# Designing an antibody Fv against a dehydratase surface of mixed charge and grease

How does a binder hold a surface that is greasy in one place and charged in the next? On this target, a strand carries R22, E27, R28 and E29, so positive and negative side chains lie close together. Beside it, F41 and A44 on a helix and L92 near the chain's end form an oily patch, with E40 at its edge. Loops add P33 and the broad ring of W63. A binder has to match each of these areas at once.

The target is a putative pterin-4-alpha-carbinolamine dehydratase from Actinomycetota, and the binder is an antibody Fv with two chains, VH and VL. Everything here, structures and outcomes alike, is computed; nothing has been measured.

Target: MADLIDGGRLAAWTAGRAWAQREGGLEREWTFPDFAAALEFVNAVGGLAEAQGHHPDIHLHDWNRVGLRLRTHSAGGITDHDLELAERVDELQDRPDGAG

Starting design, the first template: VH: QVQLVESGGGVVQPGRSLRLSCAASGFTFRNYNMHWIRQSPGKGLEWVAIIMDVGAFKYYADSVKGRFTISRDNSKNTLYLQMNSLRAEDTAVYYCAKSGQTGYINTLPADVWGQGTTVTVSS VL: DIQMTQSPSTLSTSVGDRVTITCRASQSISDDLAWYQQKPGKAPKLLIYKASSLQSGVPSRFSGSGSGTEFTLTISSLQPDDFATYYCQQYYKGFTFGQGTKLEIK

Structure prediction before any mutation:
Amino acid sequence: MADLIDGGRLAAWTAGRAWAQREGGLEREWTFPDFAAALEFVNAVGGLAEAQGHHPDIHLHDWNRVGLRLRTHSAGGITDHDLELAERVDELQDRPDGAG
Amino acid sequence: QVQLVESGGGVVQPGRSLRLSCAASGFTFRNYNMHWIRQSPGKGLEWVAIIMDVGAFKYYADSVKGRFTISRDNSKNTLYLQMNSLRAEDTAVYYCAKSGQTGYINTLPADVWGQGTTVTVSS
Amino acid sequence: DIQMTQSPSTLSTSVGDRVTITCRASQSISDDLAWYQQKPGKAPKLLIYKASSLQSGVPSRFSGSGSGTEFTLTISSLQPDDFATYYCQQYYKGFTFGQGTKLEIK
């Protein structure tokens, strides 16, 4: 079982990042140039979630906006699994296609 | 204060390549979407590309798809535009620009622009 | 692509006048419209976003209105510093600029 993140450590982690703490979870929102771009992002996040075995709430809304909410339900709050996923989302780089 | 300084422009022959750079300062670069926009006497202002704060997500004008690549290096606070297979119609002043934000959510229109770097493609 | 058409192309006017510049979209863009000011040899400067929201540091004599396909930029009392070229830009789907409106001294 992953442990809840200490409040001081969590505050330090969120400083200077676009993730916000809200009601026991981490949240962030993006606006994309169109619906297809938003959907592409949703699928990329889905891929990260499957690979890590840790899944966010994903909200595609208002046709081009995607909100993510990260928390660990079994722990009742935010754990290192949430921070790891948030960092992987933030660090998504060019996807090399195939064996490049 | 926000500053964006483009470099790498010059005169090149058609079919050649050129790489533009944009040095950013005065804001947390990694948190903002970034644009390239160009301006020519014949076509006016033309959007070229956007790279999201999540740098894997990039979008291009149809006129440059497959030839130009936008990229960013957050460790150097630098935006790039790799321009391959250049054509005469790519001749323009190229501007680097950053998006605005409302409450940590990036908006799409560019709010601060650099002063531009000139690319001339001619025989 | 969504085409943006500005009118007039050139407007000759005097200090103190009320100026209105129009931008028309080829399809509805909701209120996803920005206005820029550009002076010779300089980069564009953002004036208005979301059709009517004034960018920080822009004088209150500038205002924007409209939604859907018809938008206006208004300068309530023209100042010498306002002689420039003005561009609209849609960002509803992709990004497209109008061709510009040059505001000249009469």

Binder residues are marked VH or VL and numbered straight along each chain; all other residues belong to the target. Each trial alters the current template, which is replaced only when predicted affinity rises.

## The first two VH loops

In the template, the side chain of VH R30 hydrogen-bonds to the backbone of G16. VH F57 lies against E40, F41, A44 and L92, while VH Y59 packs on P33 and A37 and hydrogen-bonds to E40. What happens if all three change together, as VH R30Y/F57N/Y59Q?

Predicted affinity is much lower, and the template stays. The model finds no pose it trusts, so the new contacts can't be read. One possible reason is that N57 puts a small polar group where an aromatic ring met an oily patch, but the trial can't separate the three changes.

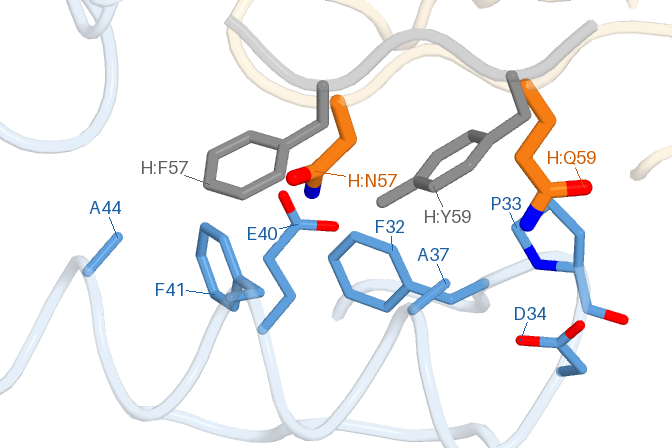
VH F57N and Y59Q near F32, P33, A37, E40 and F41, with the variant laid onto the earlier design's pose: old side chains gray, new ones orange, target residues blue. Only one of the repeated predictions is pictured each time, with dashes for its possible hydrogen bonds; some don't hold up in repeat predictions, and the text doesn't count them.

## The tip of the third VL loop

VL Y92 packs on W63, and its neighbor VL K93 hovers near P33 and D34 without a firm contact. Would a smaller ring and an uncharged side chain, VL Y92H/K93N, serve as well?

The pair is predicted to strengthen binding, and it becomes the template. H92 now makes a hydrogen bond to W63 through its own backbone, and N93 stays loosely near P33 and D34. Across the interface, VH N31 comes to rest on R17 and A18. Histidine keeps an aromatic ring beside W63, which may help, but the contacts don't show which change matters more.

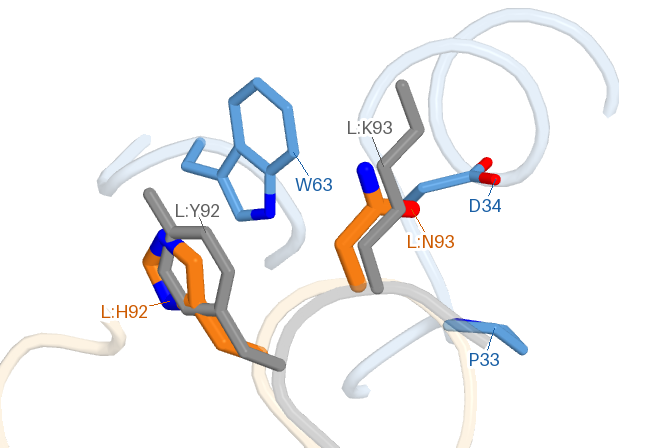
VL Y92H and K93N beside P33, D34 and W63.

## The third VH loop along the strand

VH G103 and VH T107 have no steady contact with the target, while the backbone of VH N106 hydrogen-bonds to T31. Can this loop do more along the strand with VH G103W/N106S/T107D?

Predicted affinity is higher again, and all three changes are carried forward. W103 covers A20 and R22. S106 keeps the bond to T31 and adds backbone pairing with E29, while D107 only comes near T31 and R65. The unchanged VH Y104 also gains contacts with E27 and R28 and pairs with E29 through its backbone. A likely contributor is the large aromatic surface of W103, where glycine offered none, though the three changes arrive together.

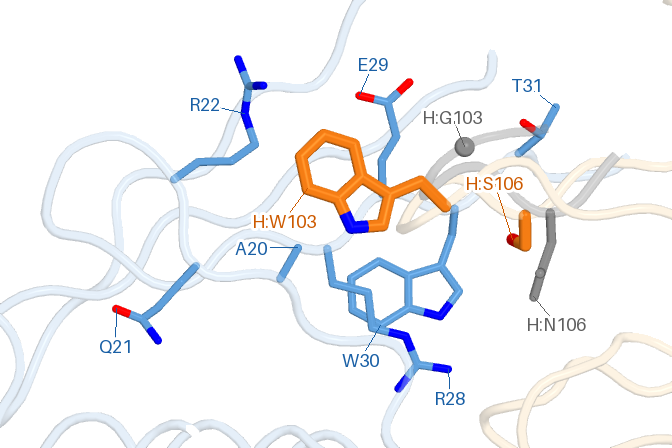
VH G103W and N106S along the strand, near A20, R22, E29, W30 and T31.

The next trial makes gentler swaps: VH F57Y/I105V/D107E. F57 still sits on E40, F41, A44 and L92, I105 packs on E29, and D107 is merely close to T31 and R65. Are such close relatives interchangeable?

Not according to the prediction: affinity is much lower, and the template is kept. No reliable pose emerges to show what the new residues touch. Tyrosine retains the ring at 57 but brings a polar hydroxyl towards an oily patch, which may be costly; the other two changes could share the blame.

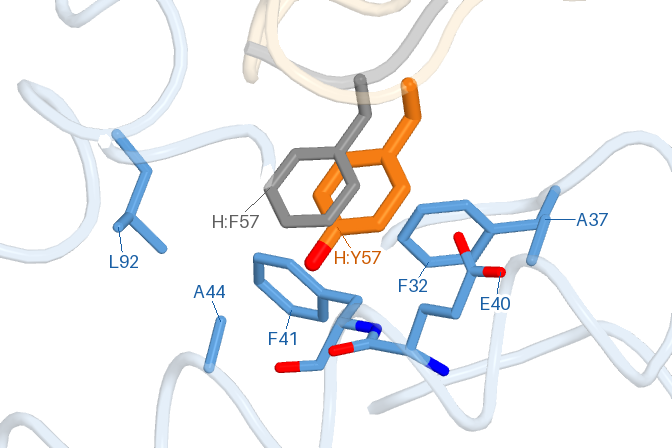
VH F57Y facing E40, F41, A44 and L92.

## The turn of the second VH loop and its surroundings

VH G55 lies close to L92, Q93 and D94, and VL D32 has no steady contact. Could a long positive side chain at the turn reach the acid D94, while a slightly longer acid is tried in VL? The trial is VH G55R with VL D32E.

The combination is predicted to weaken binding greatly, so neither change is kept. The complex can't be placed with confidence. Arginine may simply be too bulky where glycine sits tight against the target, but this trial alone doesn't isolate it.

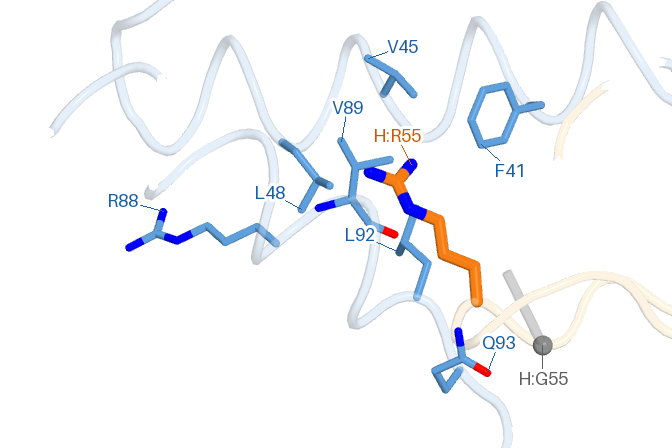
VH G55R near V89, L92 and Q93, with the variant laid onto the earlier design's pose.

What if the small residues themselves are exchanged? VH A56 pairs with L92 through its backbone and packs on L92 and Q93. VH S106 makes backbone hydrogen bonds with E29 and T31, and VL G94 pairs with P33, again by backbone. The trial is VH A56G/S106N with VL G94L.

Predicted affinity drops sharply, and the template is unchanged. With no dependable pose, the cause stays open. Glycine at 56 does give up the small side chain that met L92 and Q93, which is one plausible loss. Asparagine at 106 was already present in the starting design, so it isn't ruled out by itself.

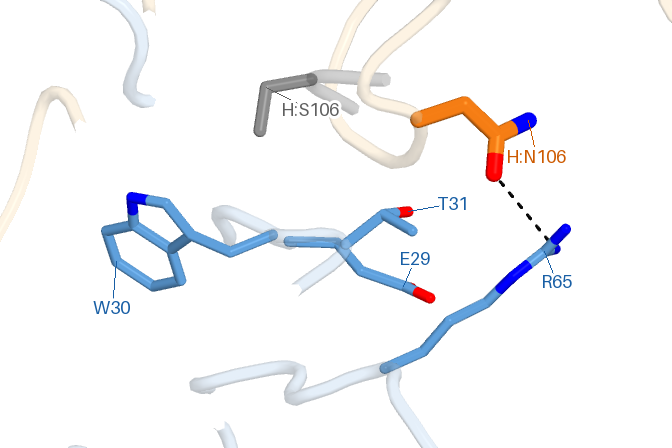
VH S106N near E29, W30, T31 and R65.

Now consider three changes among greasy positions, VH I50T/F57L/L108I. I50 is close to P33, F57 fills its usual place against E40, F41, A44 and L92, and L108 packs on T31 and F32. Is a greasy side chain at 57 enough, or does the ring matter?

The trio is predicted to weaken binding by a large margin and is dropped. Again the model offers no pose worth reading. Leucine is oily but lacks the flat ring of phenylalanine, which may be part of the answer; I50T and L108I remain possible culprits.

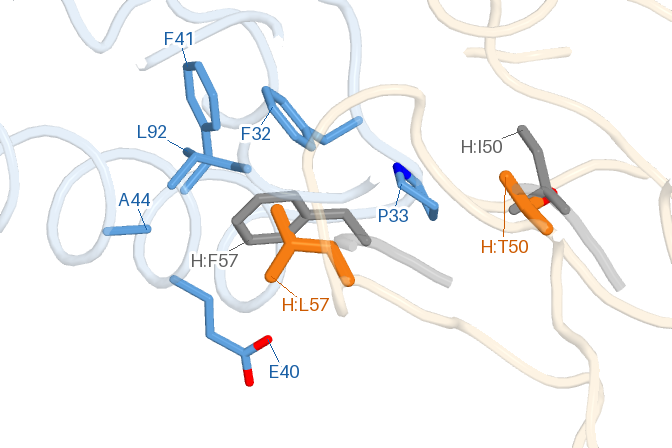
VH F57L and I50T near F32, P33, F41, A44 and L92.

Arginine at the turn gets a second hearing with a different partner, VH G55R/A110M. G55 still nestles by L92, Q93 and D94, and A110 has no steady target contact. Does the new company alter the result?

It doesn't: predicted affinity is far below the template's, which stands. The pose is once more too uncertain to interpret. Two trials now share G55R and a large loss, which makes bulk at this turn a stronger suspect, though still not an isolated one.

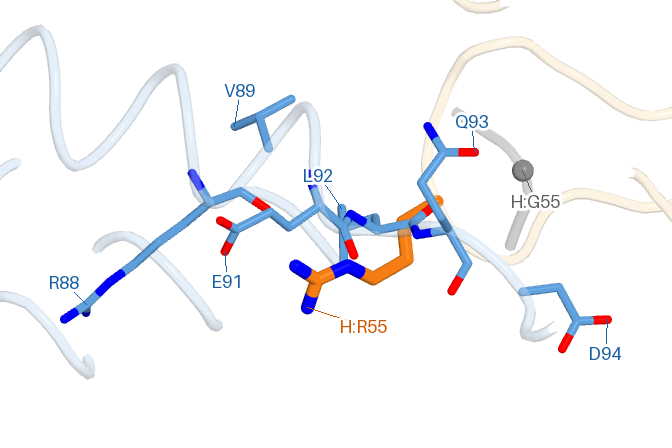
VH G55R near V89, L92, Q93 and D94, with the variant laid onto the earlier design's pose.

## The VL loops beside W63, P33 and R65

VL H92 packs on W63 and hydrogen-bonds to it through its backbone, while VL F95 packs on P33. Would a plain greasy residue and a larger ring, VL H92L/F95W, hold these two spots better?

Predicted affinity is much lower, and both changes are discarded. Their contacts can't be assigned with any confidence. Leucine has no aromatic ring to set against W63, unlike the tyrosine and histidine seen there before; that may matter, but F95W is an equal suspect.

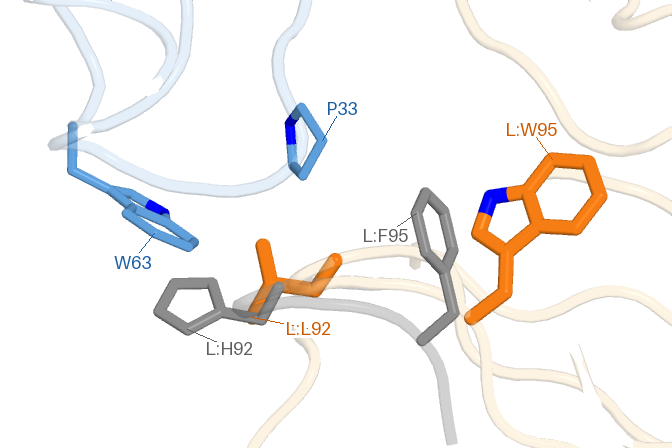
VL H92L and F95W beside P33 and W63.

VL D32E returns, this time with VL G94Y and VH S99A. Neither D32 nor S99 has a steady contact, and G94 pairs with P33 through its backbone. Can the VL side gain something from a longer acid and a new ring?

This set is predicted to strengthen binding and becomes the template. E32 forms a salt bridge with R65. Y94 keeps the backbone pairing and also packs on P33 and D34, while A99 still touches nothing steadily. Some contacts are given up: VH V54 leaves W30, and VH L108 leaves F32. The opposite charges of E32 and R65 offer a likely reason, with the new ring as another candidate.

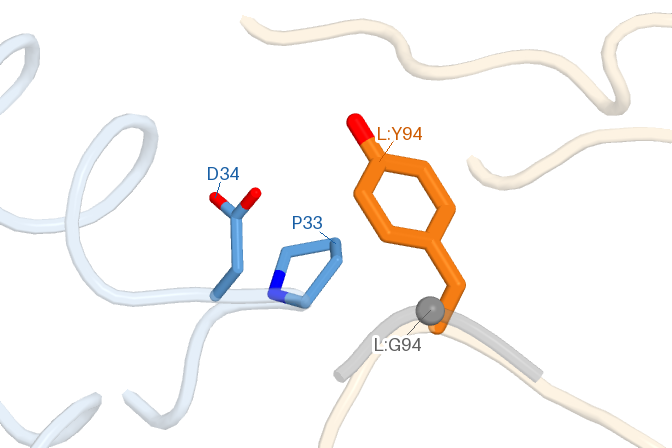
VL G94Y against P33 and D34.

VH L108 now packs only on T31, and VL Y94 holds P33 and D34. Could a ring at 108 recover F32, with a flexible side chain at 94? The trial is VH L108F with VL Y94M.

Predicted affinity is much lower, so the template remains. Yet F108 does touch T31, F32 and P33, and M94 keeps its pairing and packing with P33, losing only D34. Farther off, VH D53 and VH G55 lose their backbone hydrogen bonds to Q93. The larger residue at 108 may gain local contact at the expense of the overall fit, but the contacts don't settle it.

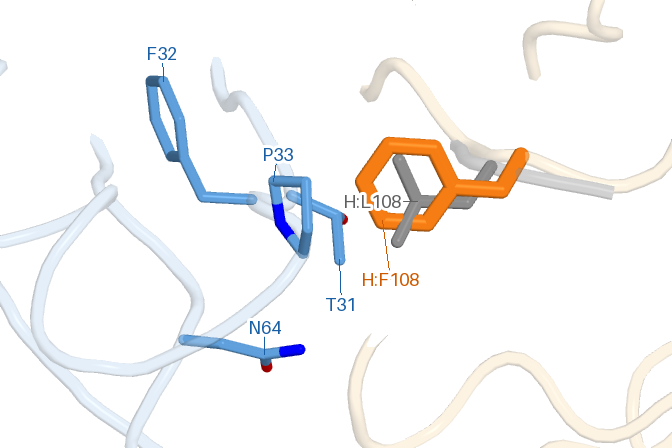
VH L108F near T31, F32 and P33.

## Charge and polarity around R22 and R28

VH Y104 spreads over A20, R22, E27, R28 and E29, hydrogen-bonds to R22 and pairs with E29 by backbone. VH S106 hydrogen-bonds to R28 and makes backbone bonds with E29 and T31. VH G55 makes backbone bonds with L92 and Q93. With acids at 27 and 29, might a lysine do well at 104? The trial is VH G55L/Y104K/S106G.

It is predicted to weaken binding severely, and the template holds. K104 comes only near E29, and G106 keeps no firm contact. L55 retains its pairing with L92 and packs on it, but its bond to Q93 is gone. Lysine lacks tyrosine's ring and brings positive charge close to R22 and R28, a plausible part of the loss.

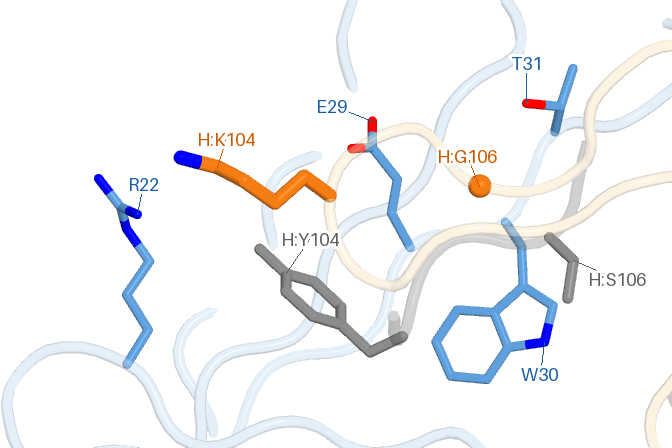
VH Y104K and S106G near R22, E29, W30 and T31, with the old binder laid onto the new pose.

VH D53 forms a salt bridge with R28, hydrogen-bonds to W30 and reaches Q93 through its backbone. VH R30 holds the backbone of G16, and VL Y94 covers P33 and D34. If charge is what counts, should VH R30K/D53E with VL Y94W, which preserves every charge, be harmless?

The prediction says otherwise: affinity is much lower, and the template stays. K30 loses its contact with G16. E53 keeps R28 and W30 but loses Q93, and it now sits near the like-charged D90. W94 keeps its contacts and even adds a hydrogen bond to D34. The extra length of glutamate, bringing it near D90, may contribute.

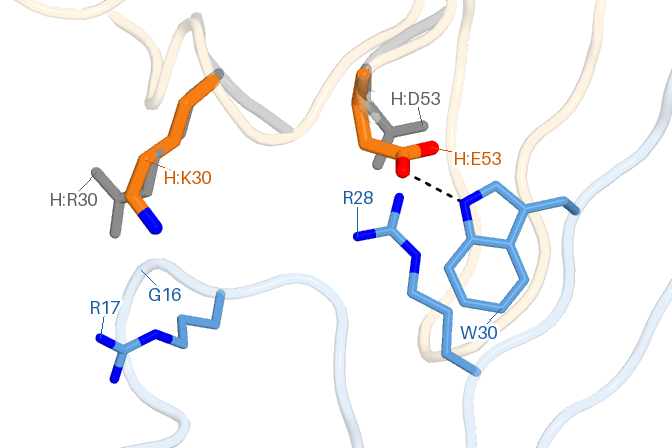
VH D53E and R30K near G16, R17, R28 and W30.

What if polar groups are removed instead, as in VH N31L/D53G/D107N? N31 hydrogen-bonds to the backbone of G16, rests on R17 and A18, and reaches R28 through its own backbone. D53 has the contacts just described, and D107 lies near T31 and R65.

Predicted affinity again falls far, and none of the changes survives. No trustworthy pose is available. Glycine at 53 can't make the salt bridge with R28, a likely share of the cost, though N31L also removes a polar side chain.

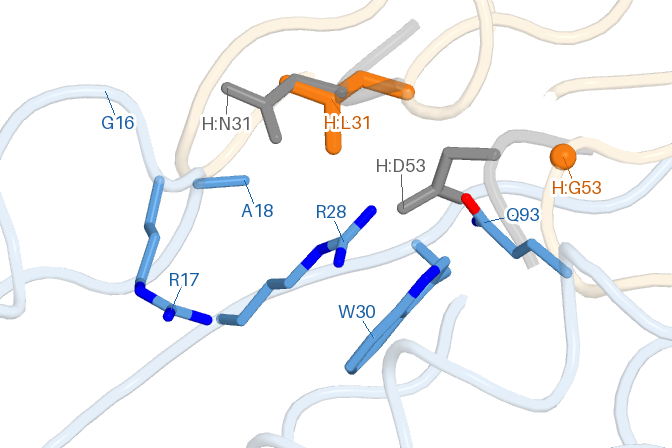
VH N31L and D53G near G16, R17, A18, R28 and W30.

A last question joins two busy positions: VH F57M/Y104W with VL Y91N. F57 packs on E40, F41, A44 and L92, Y104 covers its stretch of strand, and Y91 is only close to N64. Can a flexible greasy residue replace one ring while a bigger ring replaces another?

Predicted affinity is lower, though the drop is milder than in the other failed trials, and the template is kept. M57 holds E40 and F41 and picks up F32, but loses A44 and L92. W104 keeps much of its packing and its backbone pairing, but not the hydrogen bond to R22. N91 remains near N64. The lost polar contact with R22 may matter, as may the missing ring at 57.

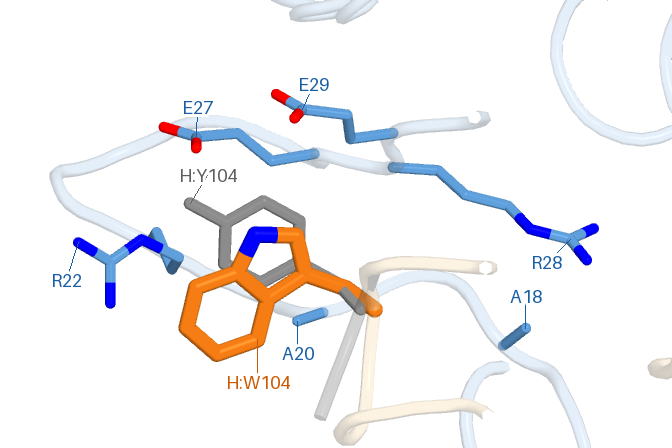
VH Y104W over A20, R22, E27, R28 and E29.

The best design overall is therefore the template set by VL D32E/G94Y with VH S99A, built on the two earlier gains. Its predicted affinity is much higher than the starting design's.

Final design: VH: QVQLVESGGGVVQPGRSLRLSCAASGFTFRNYNMHWIRQSPGKGLEWVAIIMDVGAFKYYADSVKGRFTISRDNSKNTLYLQMNSLRAEDTAVYYCAKAGQTWYISDLPADVWGQGTTVTVSS VL: DIQMTQSPSTLSTSVGDRVTITCRASQSISDELAWYQQKPGKAPKLLIYKASSLQSGVPSRFSGSGSGTEFTLTISSLQPDDFATYYCQQYHNYFTFGQGTKLEIK

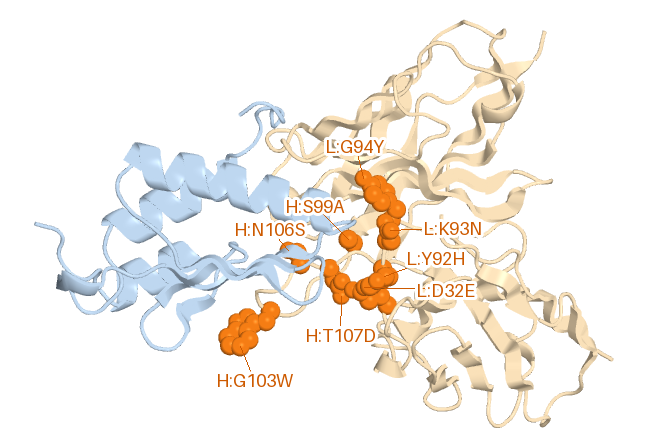
The whole final complex, target pale blue and binder pale orange, with the side chains that differ from the start as orange spheres.

## What this target wants from a binder

The predictions favor phenylalanine at VH 57, against F41, A44 and L92. Asparagine, tyrosine, leucine and methionine all appear in losing trials, always with other changes, so the preference is consistent but not proven. At VH 55 they favor glycine: arginine twice and leucine once coincide with large losses, which argues against bulk there.

Near R28, an acid of aspartate's length at VH 53 looks best, since neither glutamate nor glycine appears in a winning trial. VH 104 seems to want tyrosine, which combines a broad ring with a polar contact to R22; lysine fares badly in its trial and tryptophan less so. A large ring at VH 103 accompanies a gain over A20 and R22, and leucine at VH 108 is the safer choice over isoleucine or phenylalanine.

On the VL side, the predictions favor an aromatic residue at 92 beside W63, a tyrosine at 94 over P33, and a glutamate at 32 to meet R65. That glutamate also appears in a losing trial, so a good change can be hidden by a bad partner. The things to avoid are bulk at the tight turn, polar groups on the oily patch, and added positive charge beside R22 and R28.